Mutating a minibinder against an invasion associated locus B family protein

The target, from Rhodobacterales, possibly one domain of the protein: MTQRTSRIAALALATTLLATPLAAQDATAEDAAPEGPAEVANNTLFGDWLVTCEAVTVARNVCRLVQEQKLRQGDALVARLIAFPVEDGGAVLLAQVPIGVYLPGGAVFRPEDDAEADQIEMVWQRCLGDVCEAAQALDAAALEALDASGAILFGYRADVNSNPIVTRVDMTYFKTGLDALRVPE

The starting 67-residue minibinder: VRPYDFDNDDSDAEREFRESLARTTKTPAGRRRRLAFLQAQIAKMFPGPYYDEFEAAARELGEGLDL

The two are predicted to dock like this:
Amino acid sequence: MTQRTSRIAALALATTLLATPLAAQDATAEDAAPEGPAEVANNTLFGDWLVTCEAVTVARNVCRLVQEQKLRQGDALVARLIAFPVEDGGAVLLAQVPIGVYLPGGAVFRPEDDAEADQIEMVWQRCLGDVCEAAQALDAAALEALDASGAILFGYRADVNSNPIVTRVDMTYFKTGLDALRVPE
Amino acid sequence: VRPYDFDNDDSDAEREFRESLARTTKTPAGRRRRLAFLQAQIAKMFPGPYYDEFEAAARELGEGLDL
Repeated sequence: MTQRTSRIAALALATTLLATPLAAQDATAEDAAPEGPAEVANNTLFGDWLVTCEAVTVARNVCRLVQEQKLRQGDALVARLIAFPVEDGGAVLLAQVPIGVYLPGGAVFRPEDDAEADQIEMVWQRCLGDVCEAAQALDAAALEALDASGAILFGYRADVNSNPIVTRVDMTYFKTGLDALRVPE
Repeated sequence: VRPYDFDNDDSDAEREFRESLARTTKTPAGRRRRLAFLQAQIAKMFPGPYYDEFEAAARELGEGLDL
């Protein structure tokens, strides 16, 4: 008599069916959780940093922050700063300059707000197409410091005898933009 | 993207940085730092026009230094 009311508890075997949908929902939630593209779209702005995404496979995009400095009149490139996240809360900063500049003069930056800060020399990687590219690895502490500076000054030489070319790179939202691009691990 | 103009748009910080970069090779410490960086780069380079330019820069910086 009371055991047939236990059939109502056995009809809570719908709990087993609910568990199955919940397991499927959990799997679906896992697929939804790691989707970087849903959180950050191509052409999203973080201050002056533009999110630029390229498809590397049919199912995978690679996104980076890009900030360009061009001559006010015309479209001649002065510098292109590119950044992307790496493991352990770090990043890589790239600088692209026009091909034909004086590479032995270096590609150098420092925080705008600290004239006594050490100048950081970037490492030239290659020249390809119409640019030469330098790189600097940033650990988490270096990334935090550059973000907190609000801006960096970046410099190189167009020619052995030219005054240095200097441009300001706004760092507002730099870490926020990079963190938005991080893939959960 | 923000437009940039080289002509006289410099802030005080930009002017100071430009002058600092121009002075880098005028002190013994700055020359040693630049030389060390050039030598590290040269070690990664194949012979060619870029290699020759880096070697020439390193040679000039090494003149007058007590290595």

The binder's first helix lies across target strands bearing V108, L153 and V166, with R110 and Q119 alongside. Its second and third helices meet the target around P104, E121, W124 and C127, and its N-terminal loop reaches L71 and R72. Nothing here is measured: all structures and outcomes are computed predictions. Mutated residues are always the binder's, and the partners they contact are the target's. The starting design is the current lead until another replaces it.

Design 1 combines A13V, E14A and Q41N. A13 only grazes the target, E14 rests on V166, and Q41 lies against W124 and hydrogen-bonds to its backbone. The set is predicted to be very harmful, and no reliable pose emerges. The shorter residues at 14 and 41 may fall short of their partners.

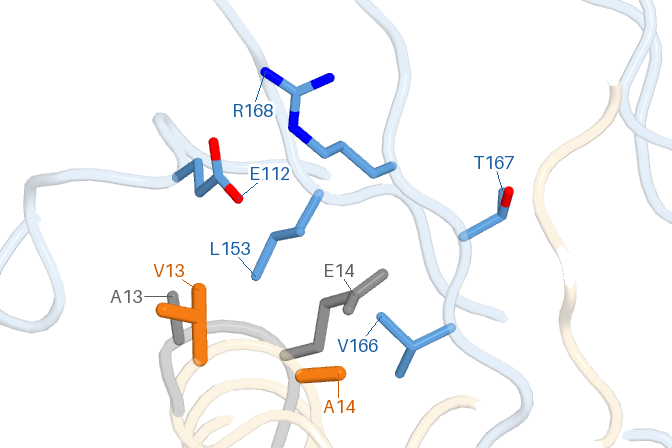
A13V and E14A near target L153 and V166, with old side chains gray, new ones orange and target residues blue, as in every close-up. Each close-up shows one of several predicted models, with close polar atoms joined by dashes; the description keeps to bonds found in a majority of the models.

Design 2 makes R2Y, R34E and F54Y. R2 brushes Q69, R34 bonds to the G105 backbone and forms a salt bridge with E121, and F54 sits against L103, P104 and W124. Computed binding goes down sharply, leaving the placement uncertain. Putting an acid opposite E121 is a plausible cause, though it isn't tested alone.

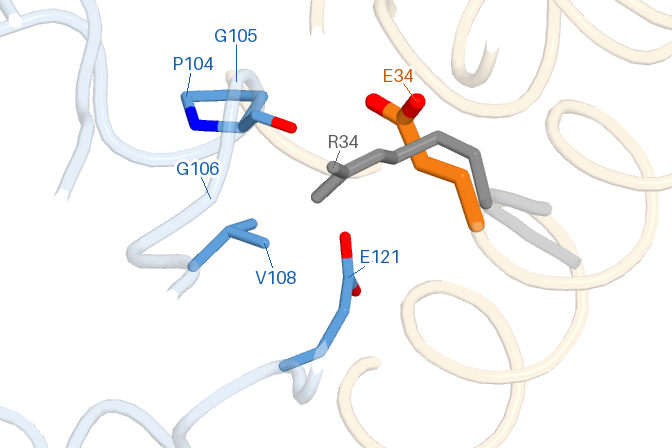
R34E, overlaid on the earlier pose, with target G105 and E121.

Design 3 pairs R34K with A57S. R34 bridges G105 and E121, while A57 touches P104. Predicted affinity decreases greatly, with no dependable pose. Lysine keeps the charge but may not span both partners as arginine's forked tip does, and serine makes a nonpolar contact polar.

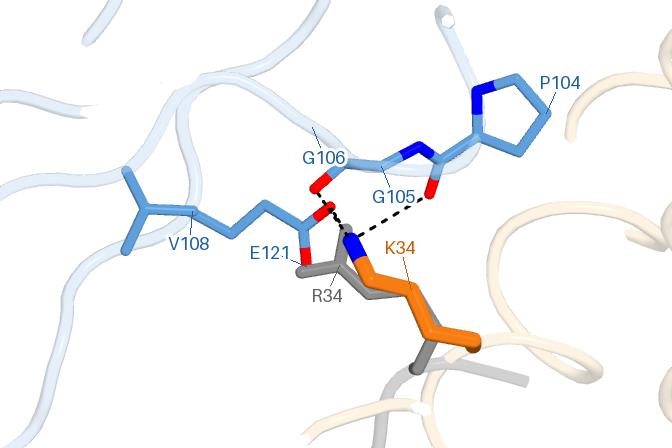
R34K beside target P104, G105 and E121.

Design 4 tries Y4D, F6W and E14L. Y4 makes backbone hydrogen bonds with K70 and R72, bonds to the V166 backbone and leans on T167. F6 contacts L71, V78 and I165, and E14 touches V166. Together they are predicted to be severely damaging, and the binder cannot be placed with confidence. Losing the tyrosine ring or crowding in a tryptophan could each contribute.

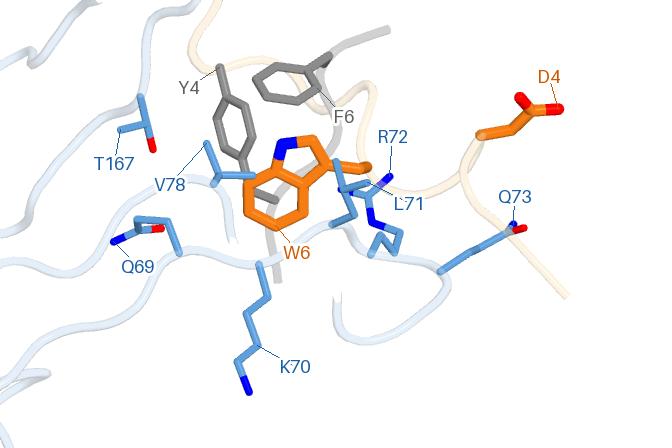
F6W and Y4D, overlaid on the earlier pose, near target L71, R72 and V78.

Design 5 introduces V1H, F6V and D9Y. V1 hardly meets E68, F6 lies among L71, V78 and I165, and D9 pairs with R72. The mutations are predicted to be harmless but bring no gain, so the current lead stays. V6 keeps only V78, H1 and Y9 make no lasting contact, and binder R34 adds a bond to the P104 backbone. The F6 ring and the D9 salt bridge appear dispensable here.

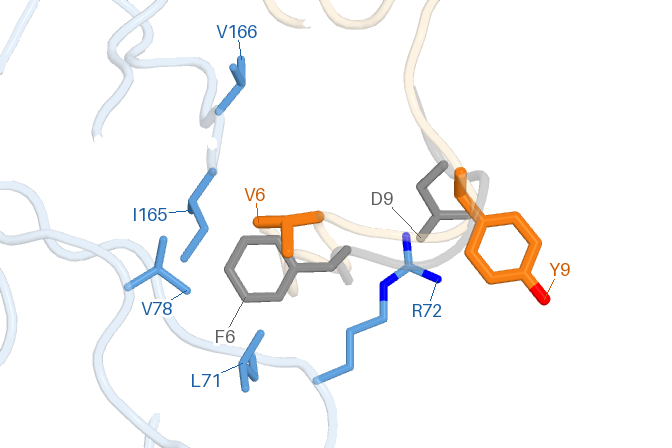
F6V and D9Y with target L71, R72, V78 and I165.

Design 6 carries F6Y, R18F and E53T. F6 occupies the L71 patch, R18 lies over P164 and V166 and bonds to the P164 backbone, and E53 touches Y102 and P104. This design is predicted to bind far more weakly, with no trustworthy pose. Phenylalanine cannot donate arginine's hydrogen bond, which may be part of the cost.

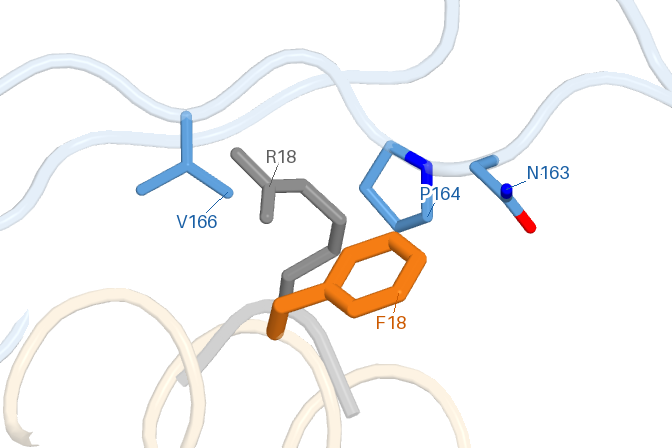
R18F next to target N163, P164 and V166.

Design 7 uses F6L and R18Y, revisiting the residues that meet L71 and P164, respectively. Computed binding goes down, and the pose is again uncertain. Since the smaller valine is tolerated at 6 in design 5, suspicion falls on the ring at 18.

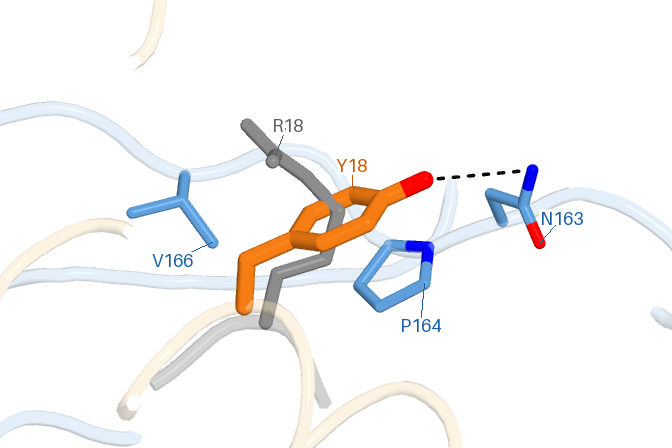
R18Y with target N163, P164 and V166.

Design 8 joins E14M with Y50R. E14 touches V166, and Y50 rests against L103 and C127. The pair is predicted to be harmful. M14 reaches L153, V166 and T167, while R50 moves to Q125 and R126, bonding to the Q125 backbone. Binder T25 and R34 gain bonds to R157 and P104, but the R34 bond to G105, the Q41 bond to W124 and the E53 contact with Y102 disappear. Those losses, or a positive charge beside R126, may outweigh the additions.

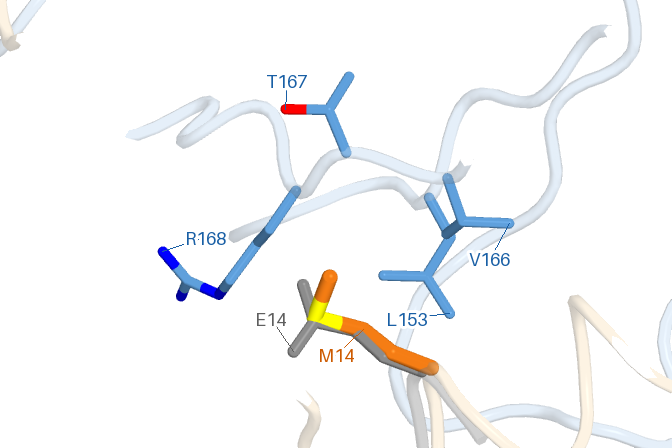
E14M among target L153, V166 and T167.

Design 9 tests Y4H and Q41A. Y4 links the binder's loop to K70, R72, V166 and T167, and Q41 bonds to the W124 backbone. Predicted affinity decreases, and no convincing pose is found. Alanine cannot make that bond and histidine has less reach than tyrosine, so either could be responsible.

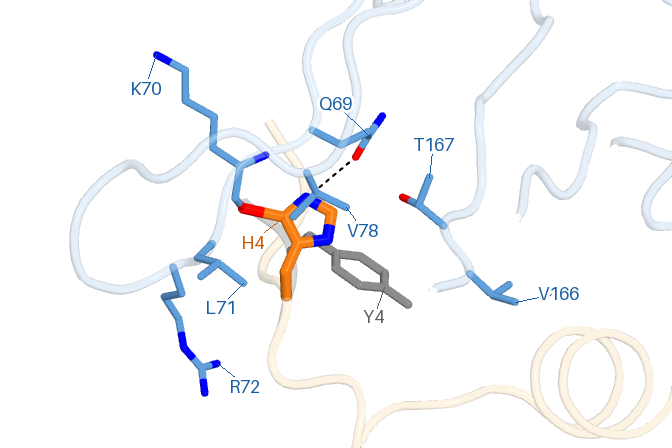
Y4H near target K70, R72, V166 and T167.

Design 10 replaces three phenylalanines through F17M, F37M and F54I. F17 nestles among V108, F109, R110, Q119, L153, F154 and V166. F37 covers E121 through V123, and F54 meets L103, P104 and W124. The combination is predicted to be highly damaging, with no reliable placement. All three stay nonpolar, so ring size and shape probably matter at one or more of these positions.

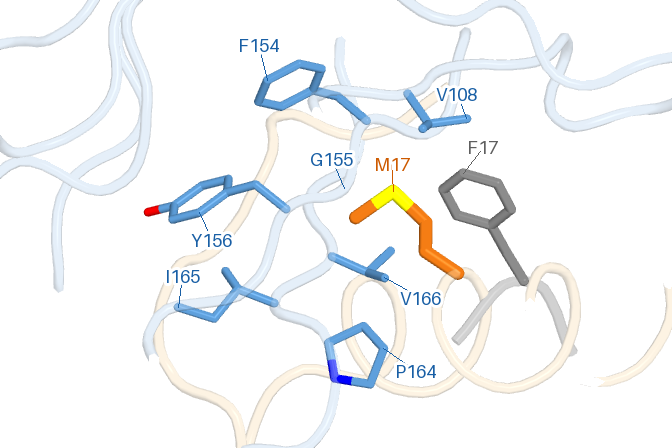
F17M, overlaid on the earlier pose, with target V108, F154 and V166.

Design 11 brings in S20R, L21I and E53Q. S20 hydrogen-bonds to Q119, L21 contacts V108, G155 and P164 with a backbone bond to R157, and E53 touches Y102 and P104. It is predicted to bind more tightly and becomes the current lead, carrying all three forward. R20 bonds to the backbones of A115 and A117, I21 keeps the nonpolar contacts, and Q53 retains P104. Arginine's reach to that loop may more than pay for sitting near the like-charged R110, although no mutation is isolated.

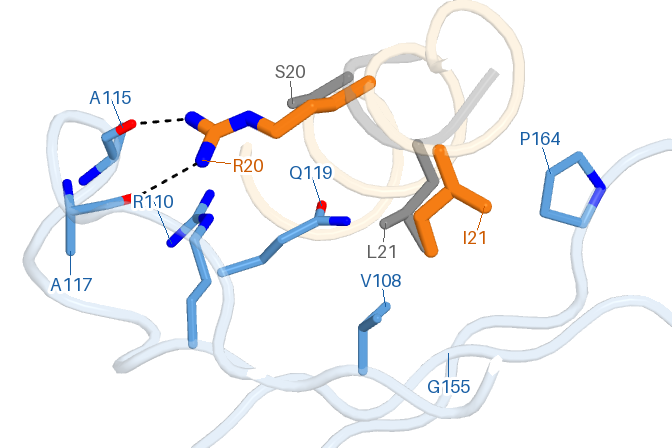
L21I and S20R with target V108, R110, A115, A117 and P164.

Design 12 applies F17K, I21M and L38K. F17 fills the patch around V108 and L153, I21 lies beside it on V108, G155 and P164, and L38 touches P104. Computed binding goes down steeply, without a credible pose. Two charges now face largely nonpolar surfaces, where shedding water is likely to be costly.

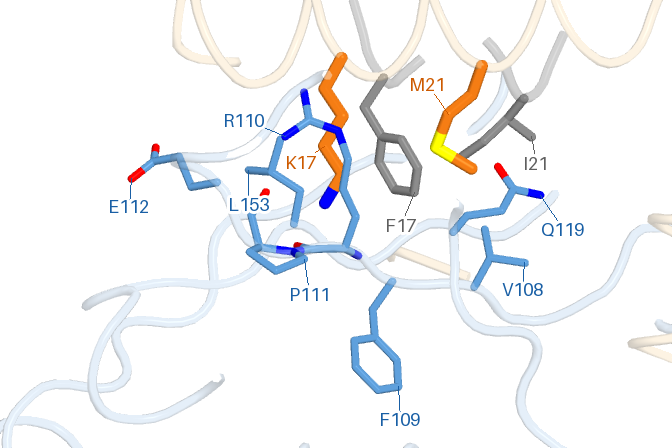
F17K and I21M, overlaid on the earlier pose, near target V108, R110 and L153.

Design 13 groups A13N, E14D and E16G. A13 skims R110, E112 and L153, E14 rests on V166, and E16 forms a salt bridge with R110. Predicted affinity decreases by a wide margin, and the pose is unresolved. Glycine removes the charge pair, and all three replacements favor helices less, so the first helix may be destabilized.

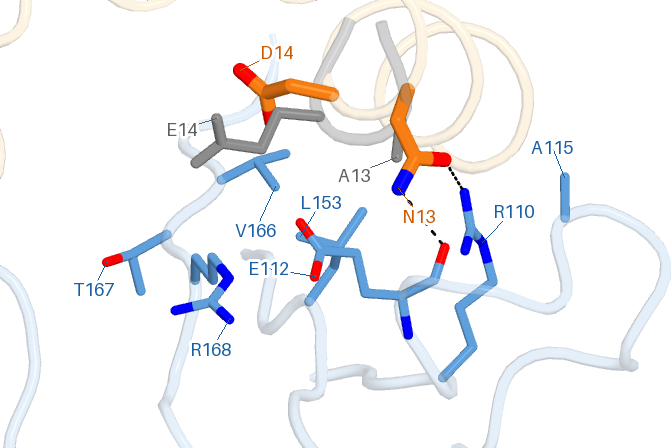
E14D and A13N beside target R110, L153 and V166.

Design 14 makes R34Y and F54K. In the current lead, R34 bonds to the P104 and G105 backbones and pairs with E121, while F54 contacts L103, P104 and W124. These mutations are predicted to be very harmful, leaving no firm placement. Tyrosine cannot form the salt bridge, and lysine probably suits F54's greasy surroundings poorly.

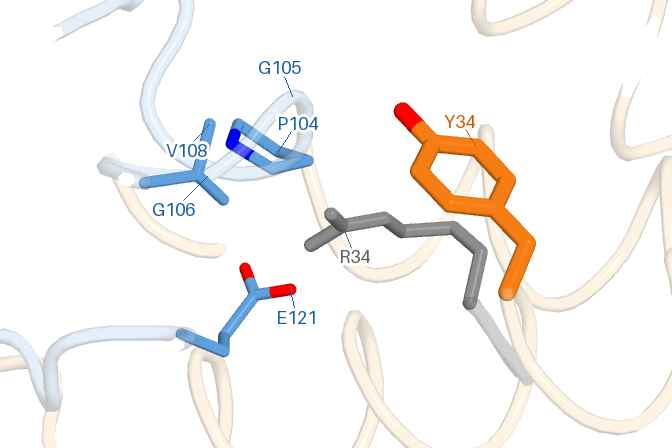
R34Y, overlaid on the earlier pose, with target P104, G105 and E121.

Design 15 changes two residues with no persistent target contact, through N8P and F46E. It is predicted to be advantageous, and both mutations enter the current lead. Neither new residue holds a contact either, while binder P3 leaves R72 and Y4 loses its backbone bonds to K70 and R72. The contacts don't explain the gain, which might come from the binder's own conformation.

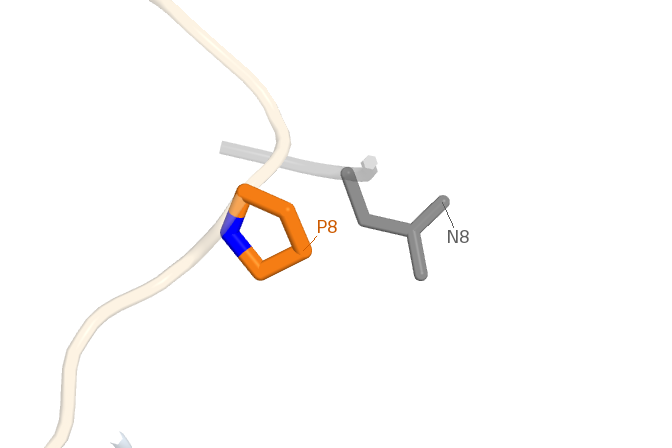
N8P, with the old binder overlaid on the new pose and no target residue near enough to draw.

Design 16 combines V1M and Y50N. V1 has no stable partner, and Y50 lies against L103 and C127. The result is predicted to bind much more weakly, so the current lead stays. M1 finds no partner, and N50 touches only C127. In this pose, the small amide seems a poor substitute for the ring against L103.

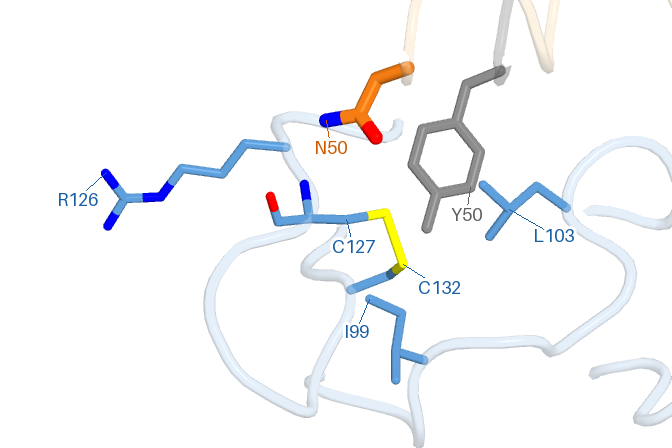
Y50N near target L103, R126 and C127.

Design 17 makes V1M, F37A and Y50N on the current lead, where V1 is free, F37 touches G106 and E121, and Y50 meets L103 and C127. Predicted affinity increases, and all three are kept. The binder shifts, with M1 and A37 holding no contact and N50 lying against R126 and bonding to the C127 backbone. Binder T24, T25 and R33 gain contacts with Q119, R157 and E121, respectively, while L38, Q53 and F54 leave P104. Only F37A separates this from design 16, so it makes the difference in this background, probably by making room for a pose that suits asparagine.

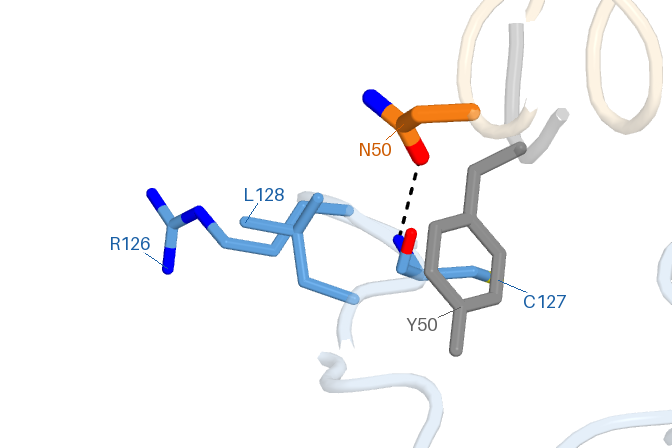
Y50N, with the old binder overlaid on the new pose, beside target R126, C127 and L128.

Design 17 is the best overall, with a confidently modelled interface and far better predicted binding than the start. It carries V1M, N8P, S20R, L21I, F37A, F46E, Y50N and E53Q.

Its sequence: MRPYDFDPDDSDAEREFRERIARTTKTPAGRRRRLAALQAQIAKMEPGPNYDQFEAAARELGEGLDL

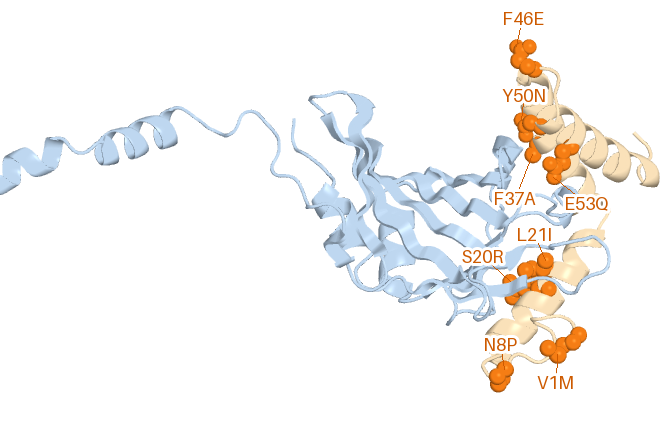
The final complex, with the target pale blue, the binder pale orange and side chains that differ from the start as orange spheres.

So what does this target want? Because the mutations come in groups, most preferences are inferred. The predictions favor a nonpolar core, with a phenylalanine at binder position 17 against target V108, L153 and V166, an aliphatic residue at 21, and a phenylalanine at 54 against L103 and W124. Around it, they favor arginine at 34 for E121 and the P104 and G105 backbones, arginine at 18 over P164, and arginine at 20 reaching A115 and A117. Glutamates suit position 14, against V166, and position 16, opposite R110. Asparagine at 50 is favored only alongside alanine at 37, while the loop contacts of F6 and D9 look optional.

The predictions argue against charges in the nonpolar core, rings at 18, helix-weakening residues in the first helix, and replacing R34, since even lysine appears only in a design with much lower predicted affinity.